The starting design is a nanobody set against a largely helical patch of a bacterial Sel1 repeat family protein.

Target: MSGRGALVTNRFGWRWLLAAMMVLLSCPFSSAFADPSSRHQLQALAGQGDANAQWMLGQALLTGSLGETDEAEAVRWLQLAADQGHVLAQRDMGMLYEQGQGVTQDVLEAFFWYSLASRQDSSRARLRRDALAAMLTVEQHEAIAARLKGWRPRK

Starting nanobody: QVQLVESGGGLVQAGGSLRLSCAASGFTSNIKMMWWYRQAPGKEREWVAAINSRNGRTWYADSVKGRFTISRDNAKNTVYLQMNSLKPEDTAVYYCNVLLGFPAPGDWDYWGQGTQVTVSA

Here is the predicted structure of the unmutated complex.
Amino acid sequence: MSGRGALVTNRFGWRWLLAAMMVLLSCPFSSAFADPSSRHQLQALAGQGDANAQWMLGQALLTGSLGETDEAEAVRWLQLAADQGHVLAQRDMGMLYEQGQGVTQDVLEAFFWYSLASRQDSSRARLRRDALAAMLTVEQHEAIAARLKGWRPRK
Amino acid sequence: QVQLVESGGGLVQAGGSLRLSCAASGFTSNIKMMWWYRQAPGKEREWVAAINSRNGRTWYADSVKGRFTISRDNAKNTVYLQMNSLKPEDTAVYYCNVLLGFPAPGDWDYWGQGTQVTVSA
């Protein structure tokens, strides 16, 4: 049924495979993480309110991909992006509160942020939200439902 | 890194029982919670059960309460799912899951490869 496994077997095929491999190895992907001007540009866009830049900067501060970690600062940037409705930032805020990383652990806050991200079809957030729902009281569910009903993304 | 290996799945008749295992290896000292999820053919993955590895507290999805029991053996870094009174609706691939936080960009939780459970009518 599938005849798509055939490889190029003549002399030109080997040279193309080597060239493709060298292009992939020279991809600028690795240099972007170490580039000081790229870090500066990301910080400037985040400071101007760009939600995706805020999310990227927060991620970088959590992982150290730009050279250093600062979990408290990461939370501040991710919070700004999440407040604008950035779905991955909302999921990340949920994860940070669930684990108590960069913030004091808070299952209610985690459930709130995962619920917002789930509205935007984040499958990962839905899986976490559903697990946390079983850990909440009826009163806590009601409080979060009210908070979700009134929530609006910032401009 | 953490590696999770599920086992114990199989074919069973309705009303029967199975016991699933999830063995964790690698940097397991930071595991606070372990979860079971499942995914039936053509459906979204869904949560089944959770256990707090420190104090042993457990939680269950409504669809499995009273039939499934999650338990742990911390010395073996292993969590079990005892599944009794199995129904055809329990047919799924069962996944073990942990959440470890941010050591790297992208995915902060860890999943096993899954173990198939098939419940025949």
């Amino acid at each position: 049924m599938s005849g798509r496994g055939a490889l190029v077997t003549n002399r030109f095929g080997w040279r193309w495979l080597l060239a493709a491999m060298m292009v992939l190895l020279s991809c600028p992907f690795s240099s972007a993480f170490a580039d000081p001007s790229s870090r500066h540009q990301l910080q400037a866009l985040a400071g101007q309110g760009d939600a995706n830049a805020q999310w990227m900067l927060g991620q970088a501060l959590l992982t150290g991909s730009l050279g250093e970690t600062d979990e408290a600062e990461a939370v501040r940037w991710l919070q700004l992006a999440a407040d604008q409705g950035h779905v991955l930032a909302q999921r990340d805020m949920g994860m940070l509160y669930e684990q108590g990383q960069g913030v004091t652990q808070d299952v209610l806050e985690a459930f709130f942020w995962y619920s917002l991200a789930s509205r935007q079809d984040s499958s990962r957030a839905r899986l976490r939200r559903d697990a946390l729902a079983a850990m909440l009281t009826v009163e806590q569910h009601e409080a979060i439902a009210a908070r979700l009903k009134g929530w609006r993304p910032r401009k | 890194q953490v590696q999770l290996v599920e086992s114990g799945g199989g074919l069973v008749q309705a009303g029967g029982s199975l016991r699933l295992s999830c063995a964790a290896s690698g940097f397991t000292s930071n595991i606070k919670m372990m979860w079971w999820y499942r995914q039936a053919p053509g459906k979204e993955r869904e949560w089944v059960a959770a256990i707090n590895s420190r104090n042993g507290r457990t939680w269950y999805a409504d669809s499995v309460k009273g039939r499934f029991t999650i338990s742990r053996d911390n010395a073996k870094n292993t969590v079990y799912l005892q599944m009794n009174s199995l129904k055809p609706e329990d047919t799924a691939v069962y996944y073990c899951n942990v959440l470890l936080g941010f050591p790297a960009p992208g995915d902060w939780d860890y999943w096993g490869q899954g173990t198939q459970v098939t419940v025949s009518a």

Residues are numbered sequentially along each chain, not by an antibody scheme. The nanobody's CDR3 loop lies across the target's T63, M95, Q99 and R124. Its framework meets the target's R126 and L127, while CDR1 and CDR2 reach along the stretch from R128 to M135.

Every structure and effect on binding here comes from computation, not experiment. Each mutant is made from, and compared with, the best design so far, called the working design. All swaps are in the binder.

## Mutant 1: position 107

D107 in CDR3 forms a salt bridge with the target's R124. What is the expected outcome of swapping D to W at position 107?

Prediction: Probably much weaker binding. The tryptophan finds no steady contact, and binder F102 loses the target's D92 and L96. Losing a charge pair and crowding the loop may both contribute.

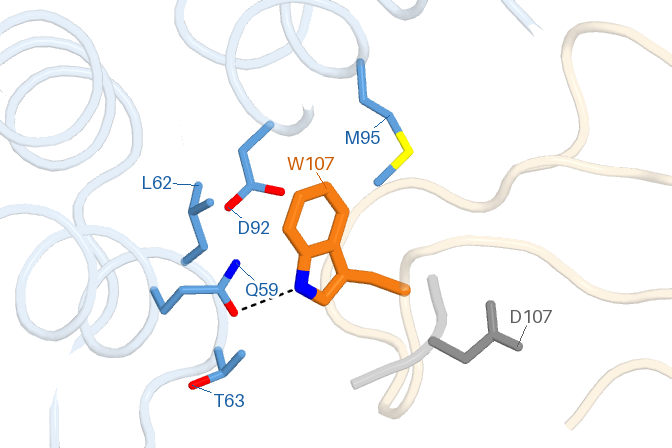
D to W at 107 near target L62, T63 and M95, with the old binder overlaid on the new pose (old side chain gray, new orange, target blue). These views use one predicted model apiece and draw its polar contacts as dashes; the text counts only contacts that most of the models share.

## Mutant 2: positions 101 and 102

In CDR3, G101 grazes the target's Q99 and Q101. Binder F102 rests on the target's L62, D92, M95, L96 and Q101. With G to P at position 101 and F to M at position 102, is binding stronger or weaker?

Prediction: Far weaker. The proline makes the same faint contacts as glycine, while the methionine gives up packing on target D92 and Q101. Either swap could be responsible.

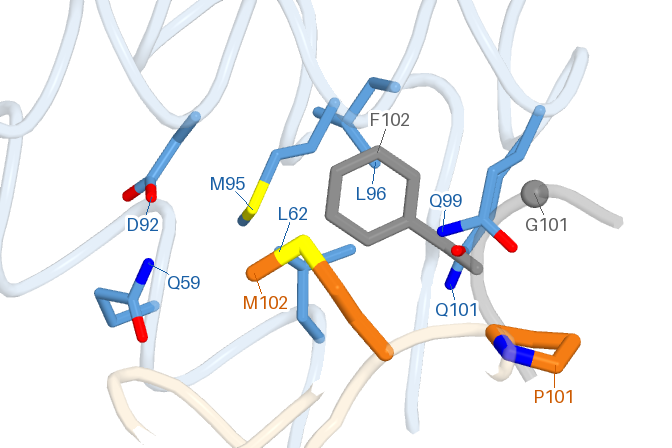
G to P at 101 and F to M at 102, with target L62, M95, Q99 and Q101.

## Mutant 3: positions 102 and 104

F102 sits against the target's L62 and M95, and binder A104, also in CDR3, brushes target T63. True or false: F to M at position 102 plus A to S at position 104 changes binding very little.

Prediction: False; binding deteriorates sharply. The mutant cannot be placed reliably on the target, so its contacts offer no explanation.

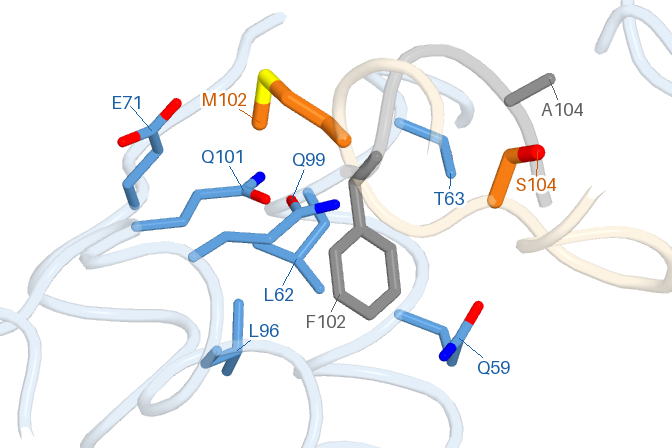
F to M at 102 and A to S at 104, near target L62, T63 and Q101.

## Mutant 4: positions 33 and 109

M33 in CDR1 just reaches the target's M135, and D109 in CDR3 pairs with target R124. Does a mutant with M to Q at position 33 and D to N at position 109 bind better or worse?

Prediction: Much worse. Again the placement is uncertain. Asparagine lacks the charge for a salt bridge, a plausible cost, but the two swaps cannot be separated.

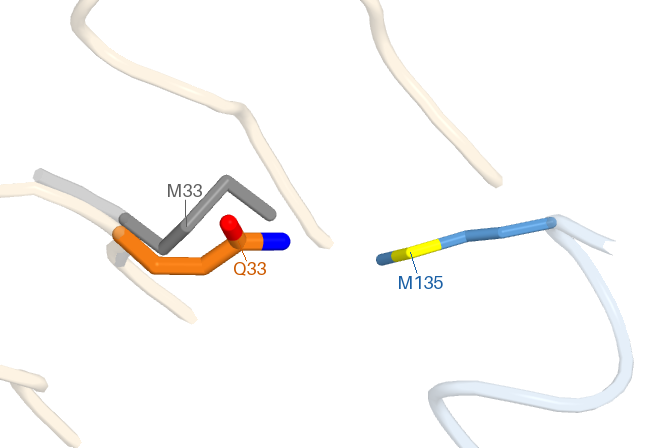
M to Q at 33 beside target M135, with the mutant overlaid on the earlier pose.

## Mutant 5: positions 97 and 105

In CDR3, N97 hydrogen-bonds to the target's R128, and P105 leans on target T63. What should we expect from N to Q at position 97 with P to S at position 105?

Prediction: Probably a large loss of binding. Glutamine keeps the hydrogen bond, but serine lets go of target T63. Proline's packing and stiffness may be missed, though the longer glutamine could also strain the fit.

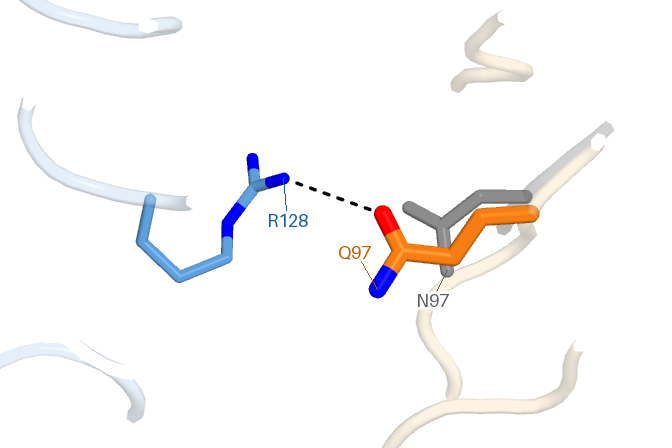
N to Q at 97, with target R128.

## Mutant 6: position 101

Binder G101 lies lightly against the target's Q99 and Q101. Does G to P at position 101, on its own, make binding stronger or weaker?

Prediction: Far weaker. The contacts are unchanged and do not explain the drop. Proline restricts the backbone, perhaps awkwardly among these particular neighbours.

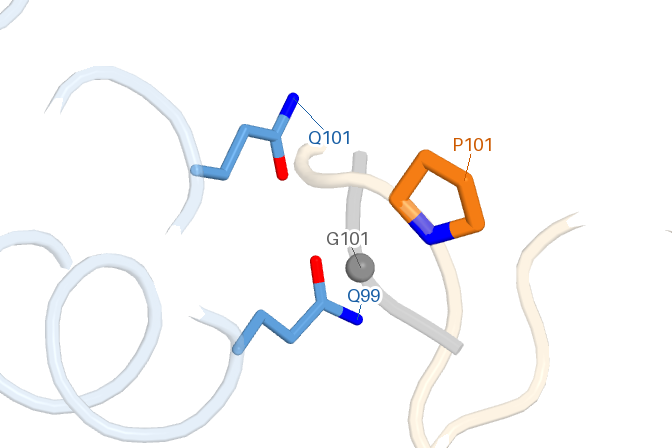
G to P at 101, with target Q99 and Q101.

## Mutant 7: positions 99 and 106

In CDR3, L99 nestles against the target's E98, Q99 and R128, while G106 has no lasting contact. True or false: L to N at position 99 with G to D at position 106 hardly alters binding.

Prediction: False; binding declines. The asparagine hydrogen-bonds to target E98 but leaves R128, and the aspartate's backbone bonds to target R124. These polar contacts may not repay the loss of leucine's nonpolar bulk.

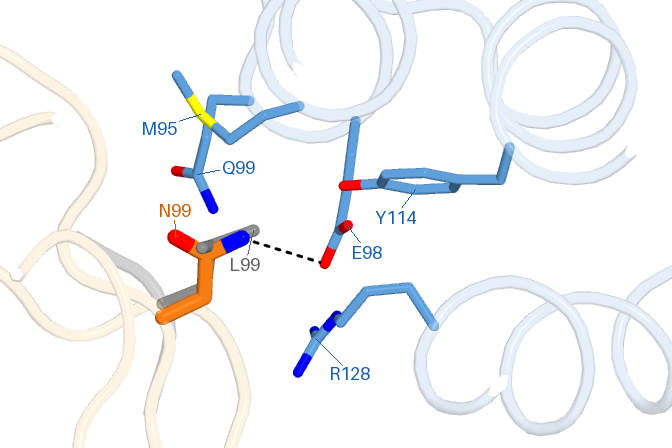
L to N at 99, with target E98, Q99 and R128.

## Mutant 8: positions 50 and 100

A50 in CDR2 skims the target's M135, and L100 in CDR3 skims target Q99. Would a mutant with A to S at position 50 and L to A at position 100 bind better or worse?

Prediction: Better, and it becomes the working design. Both new residues touch only lightly, serine at target A131 and alanine at target Q99. Framework W47 gains the target's D130, while binder F102 loses D92. The binder may settle differently, but neither swap can be credited alone.

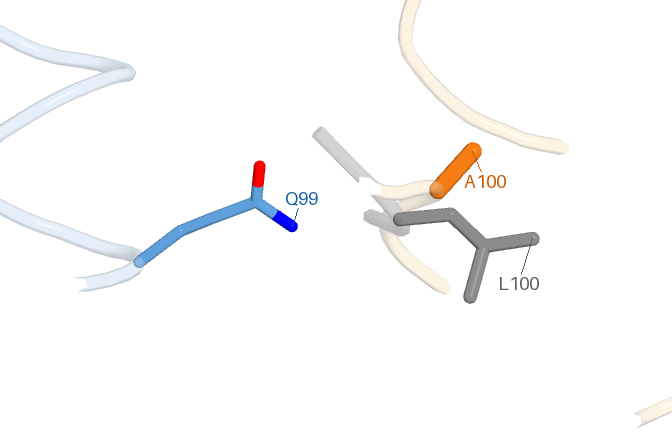
L to A at 100, with target Q99.

## Mutant 9: position 102

F102 now covers the target's L62, M95 and L96, and its backbone bonds to target Q101. What is the expected outcome of F to M at position 102?

Prediction: Probably greatly diminished binding. Methionine holds only target L62, and binder D107 loses its salt bridge. In this version of the loop, the flexible side chain seems unable to stand in for the ring.

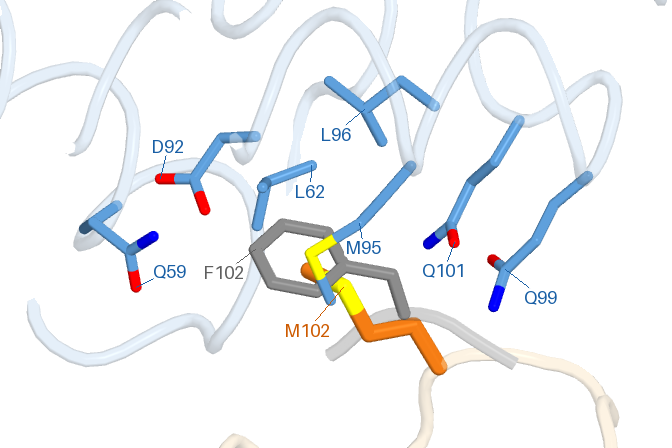
F to M at 102, with target L62, M95, L96 and Q101.

## Mutant 10: positions 101 and 103

Binder G101 still grazes the target's Q99 and Q101, and P103 in CDR3 presses on target T63. Is binding stronger or weaker with G to P at position 101 and P to T at position 103?

Prediction: Stronger, so both swaps join the working design. Neither new residue makes much contact, but binder W108 gains the target's R128. Since proline at 101 was costly earlier, its effect probably depends on the changed residues nearby, such as 100 and 103.

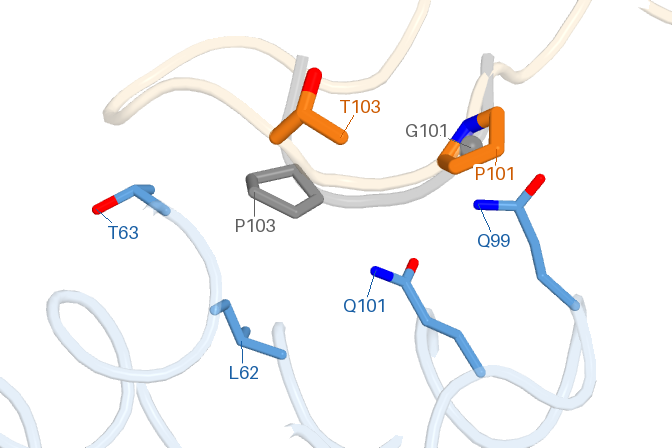
G to P at 101 and P to T at 103, with target L62, T63, Q99 and Q101.

## Mutant 11: positions 50 and 101

Binder S50 brushes the target's A131, and binder P101 brushes its Q99 and Q101. True or false: S to A at position 50 with P to L at position 101 makes little difference to binding.

Prediction: False; binding falls steeply. Leucine packs against target Q101, yet binder W108 loses target R128. Proline may have been holding this loop in shape, although the return to alanine could also count.

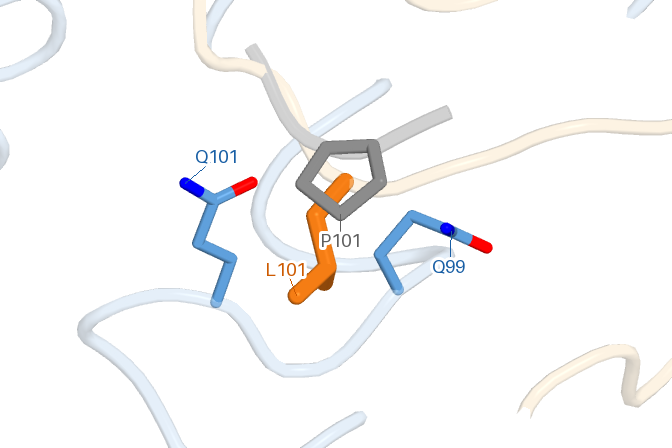
P to L at 101, with target Q99 and Q101.

## Mutant 12: position 99

Binder L99 contacts the target's E98, Q99 and R128. Does L to I at position 99 give better or worse binding?

Prediction: Neither; it is about the same, and the working design stands. Isoleucine keeps target E98 and Q99 but not R128. Similar nonpolar bulk appears to be enough.

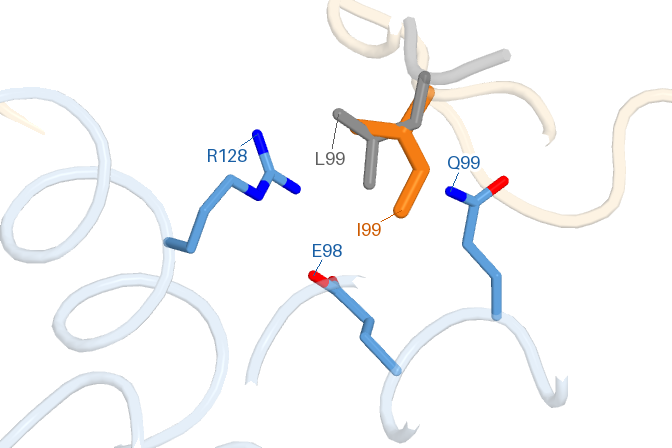
L to I at 99, with target E98, Q99 and R128.

## Mutant 13: position 108

W108 in CDR3 spreads over the target's R91, M95, R124 and R128. What should we expect from W to V at position 108?

Prediction: Probably unchanged binding, and the swap is not kept. Valine only grazes target M95. However, binder L99 gains target M95 and binder F102 gains target L96 and Q101, which may compensate.

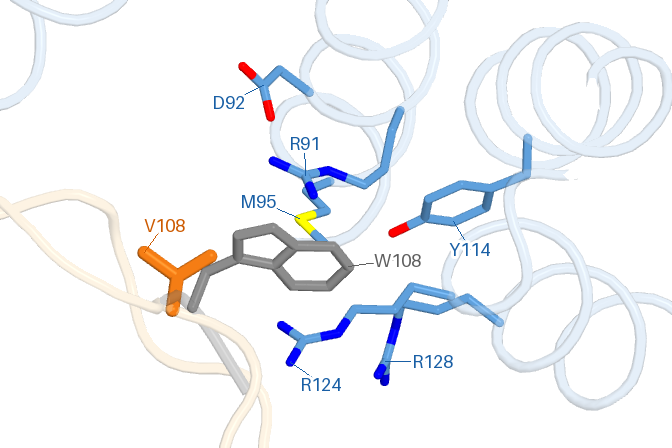
W to V at 108, with target R91, M95, R124 and R128.

## Mutant 14: position 106

Binder G106 has no consistent partner on the target. Is binding stronger or weaker with G to D at position 106?

Prediction: About equal, so glycine stays. Aspartate forms salt bridges with the target's R91 and R124, but stripping water from the charges may cancel the gain. This hints that the swap at 99 was the costly one in mutant 7, though the background differs.

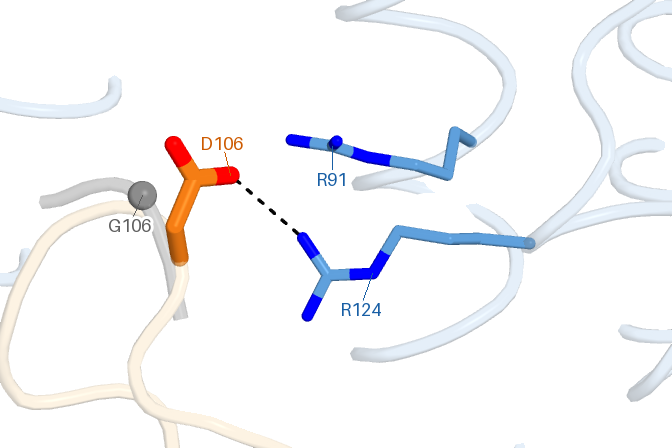
G to D at 106, with target R91 and R124.

## Mutant 15: position 100

The backbone of binder A100 hydrogen-bonds to the target's Q99. True or false: A to D at position 100 leaves binding much as it is.

Prediction: False; binding weakens. That bond disappears, the binder shifts, and its F102 comes away from the target's L62, M95 and Q101. A charge here seems to unseat the loop.

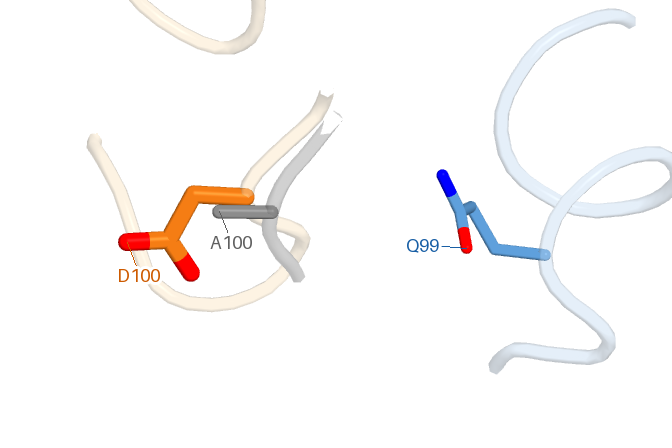
A to D at 100, with target Q99.

## Mutant 16: position 102

F102 now lies on the target's Q59, L62 and M95, with a backbone bond to target Q101. Does F to M at position 102 bind better or worse in this setting?

Prediction: Better, and the swap is kept. Methionine retains all those contacts and adds target T63. Only positions 101 and 103 differ from mutant 9, so they probably present the side chain differently. Proline at 101 did not suffice in mutant 2.

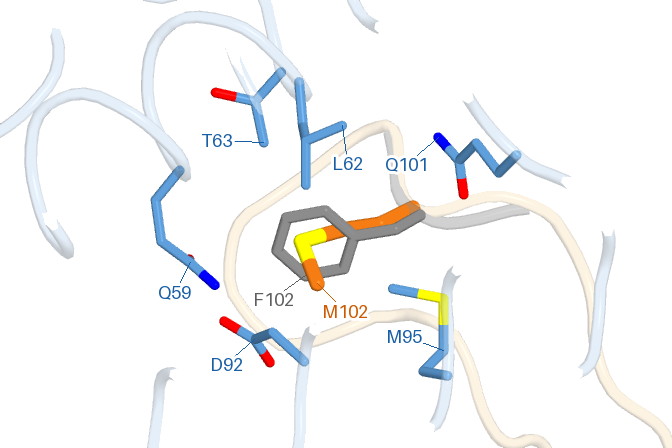
F to M at 102, with target Q59, L62, T63, M95 and Q101.

## What this target wants

Mutant 16 is the best design overall, carrying S50, A100, P101, M102 and T103. It is predicted to bind far better than the start, with a confidently modelled interface.

Final nanobody: QVQLVESGGGLVQAGGSLRLSCAASGFTSNIKMMWWYRQAPGKEREWVASINSRNGRTWYADSVKGRFTISRDNAKNTVYLQMNSLKPEDTAVYYCNVLAPMTAPGDWDYWGQGTQVTVSA

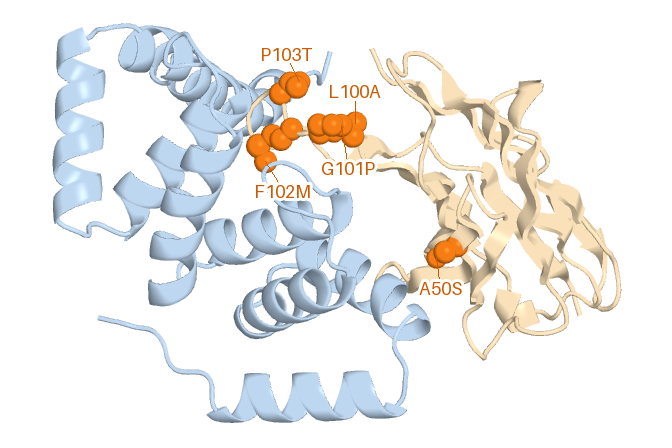
The final complex, with the target pale blue, the binder pale orange and the changed side chains as orange spheres.

The predictions favor a CDR3 that seats a nonpolar side chain at 102 against the target's L62 and M95: methionine in the final loop, phenylalanine in earlier ones. They also favor leucine or isoleucine at 99 and a small, uncharged residue at 100, whose backbone bonds to target Q99. Proline at 101 is favored only in combination, here with S50, A100 and T103.

Binder N97, P105 and D109 supply a hydrogen bond to target R128, packing on T63 and a salt bridge to R124, though none is tested alone. Binder W35, Y37, E44, R45, W47, W59 and W111 hold the target from R126 to M135 and are never varied.

The predictions argue against tryptophan at 107, aspartate at 100 and, less certainly, asparagine at 99. Extra salt bridges at 106 bring no expected gain, and the large ring at 108 appears replaceable. Above all, they favor choosing positions 100 to 103 together, because the same swap can help in one loop and hurt in another.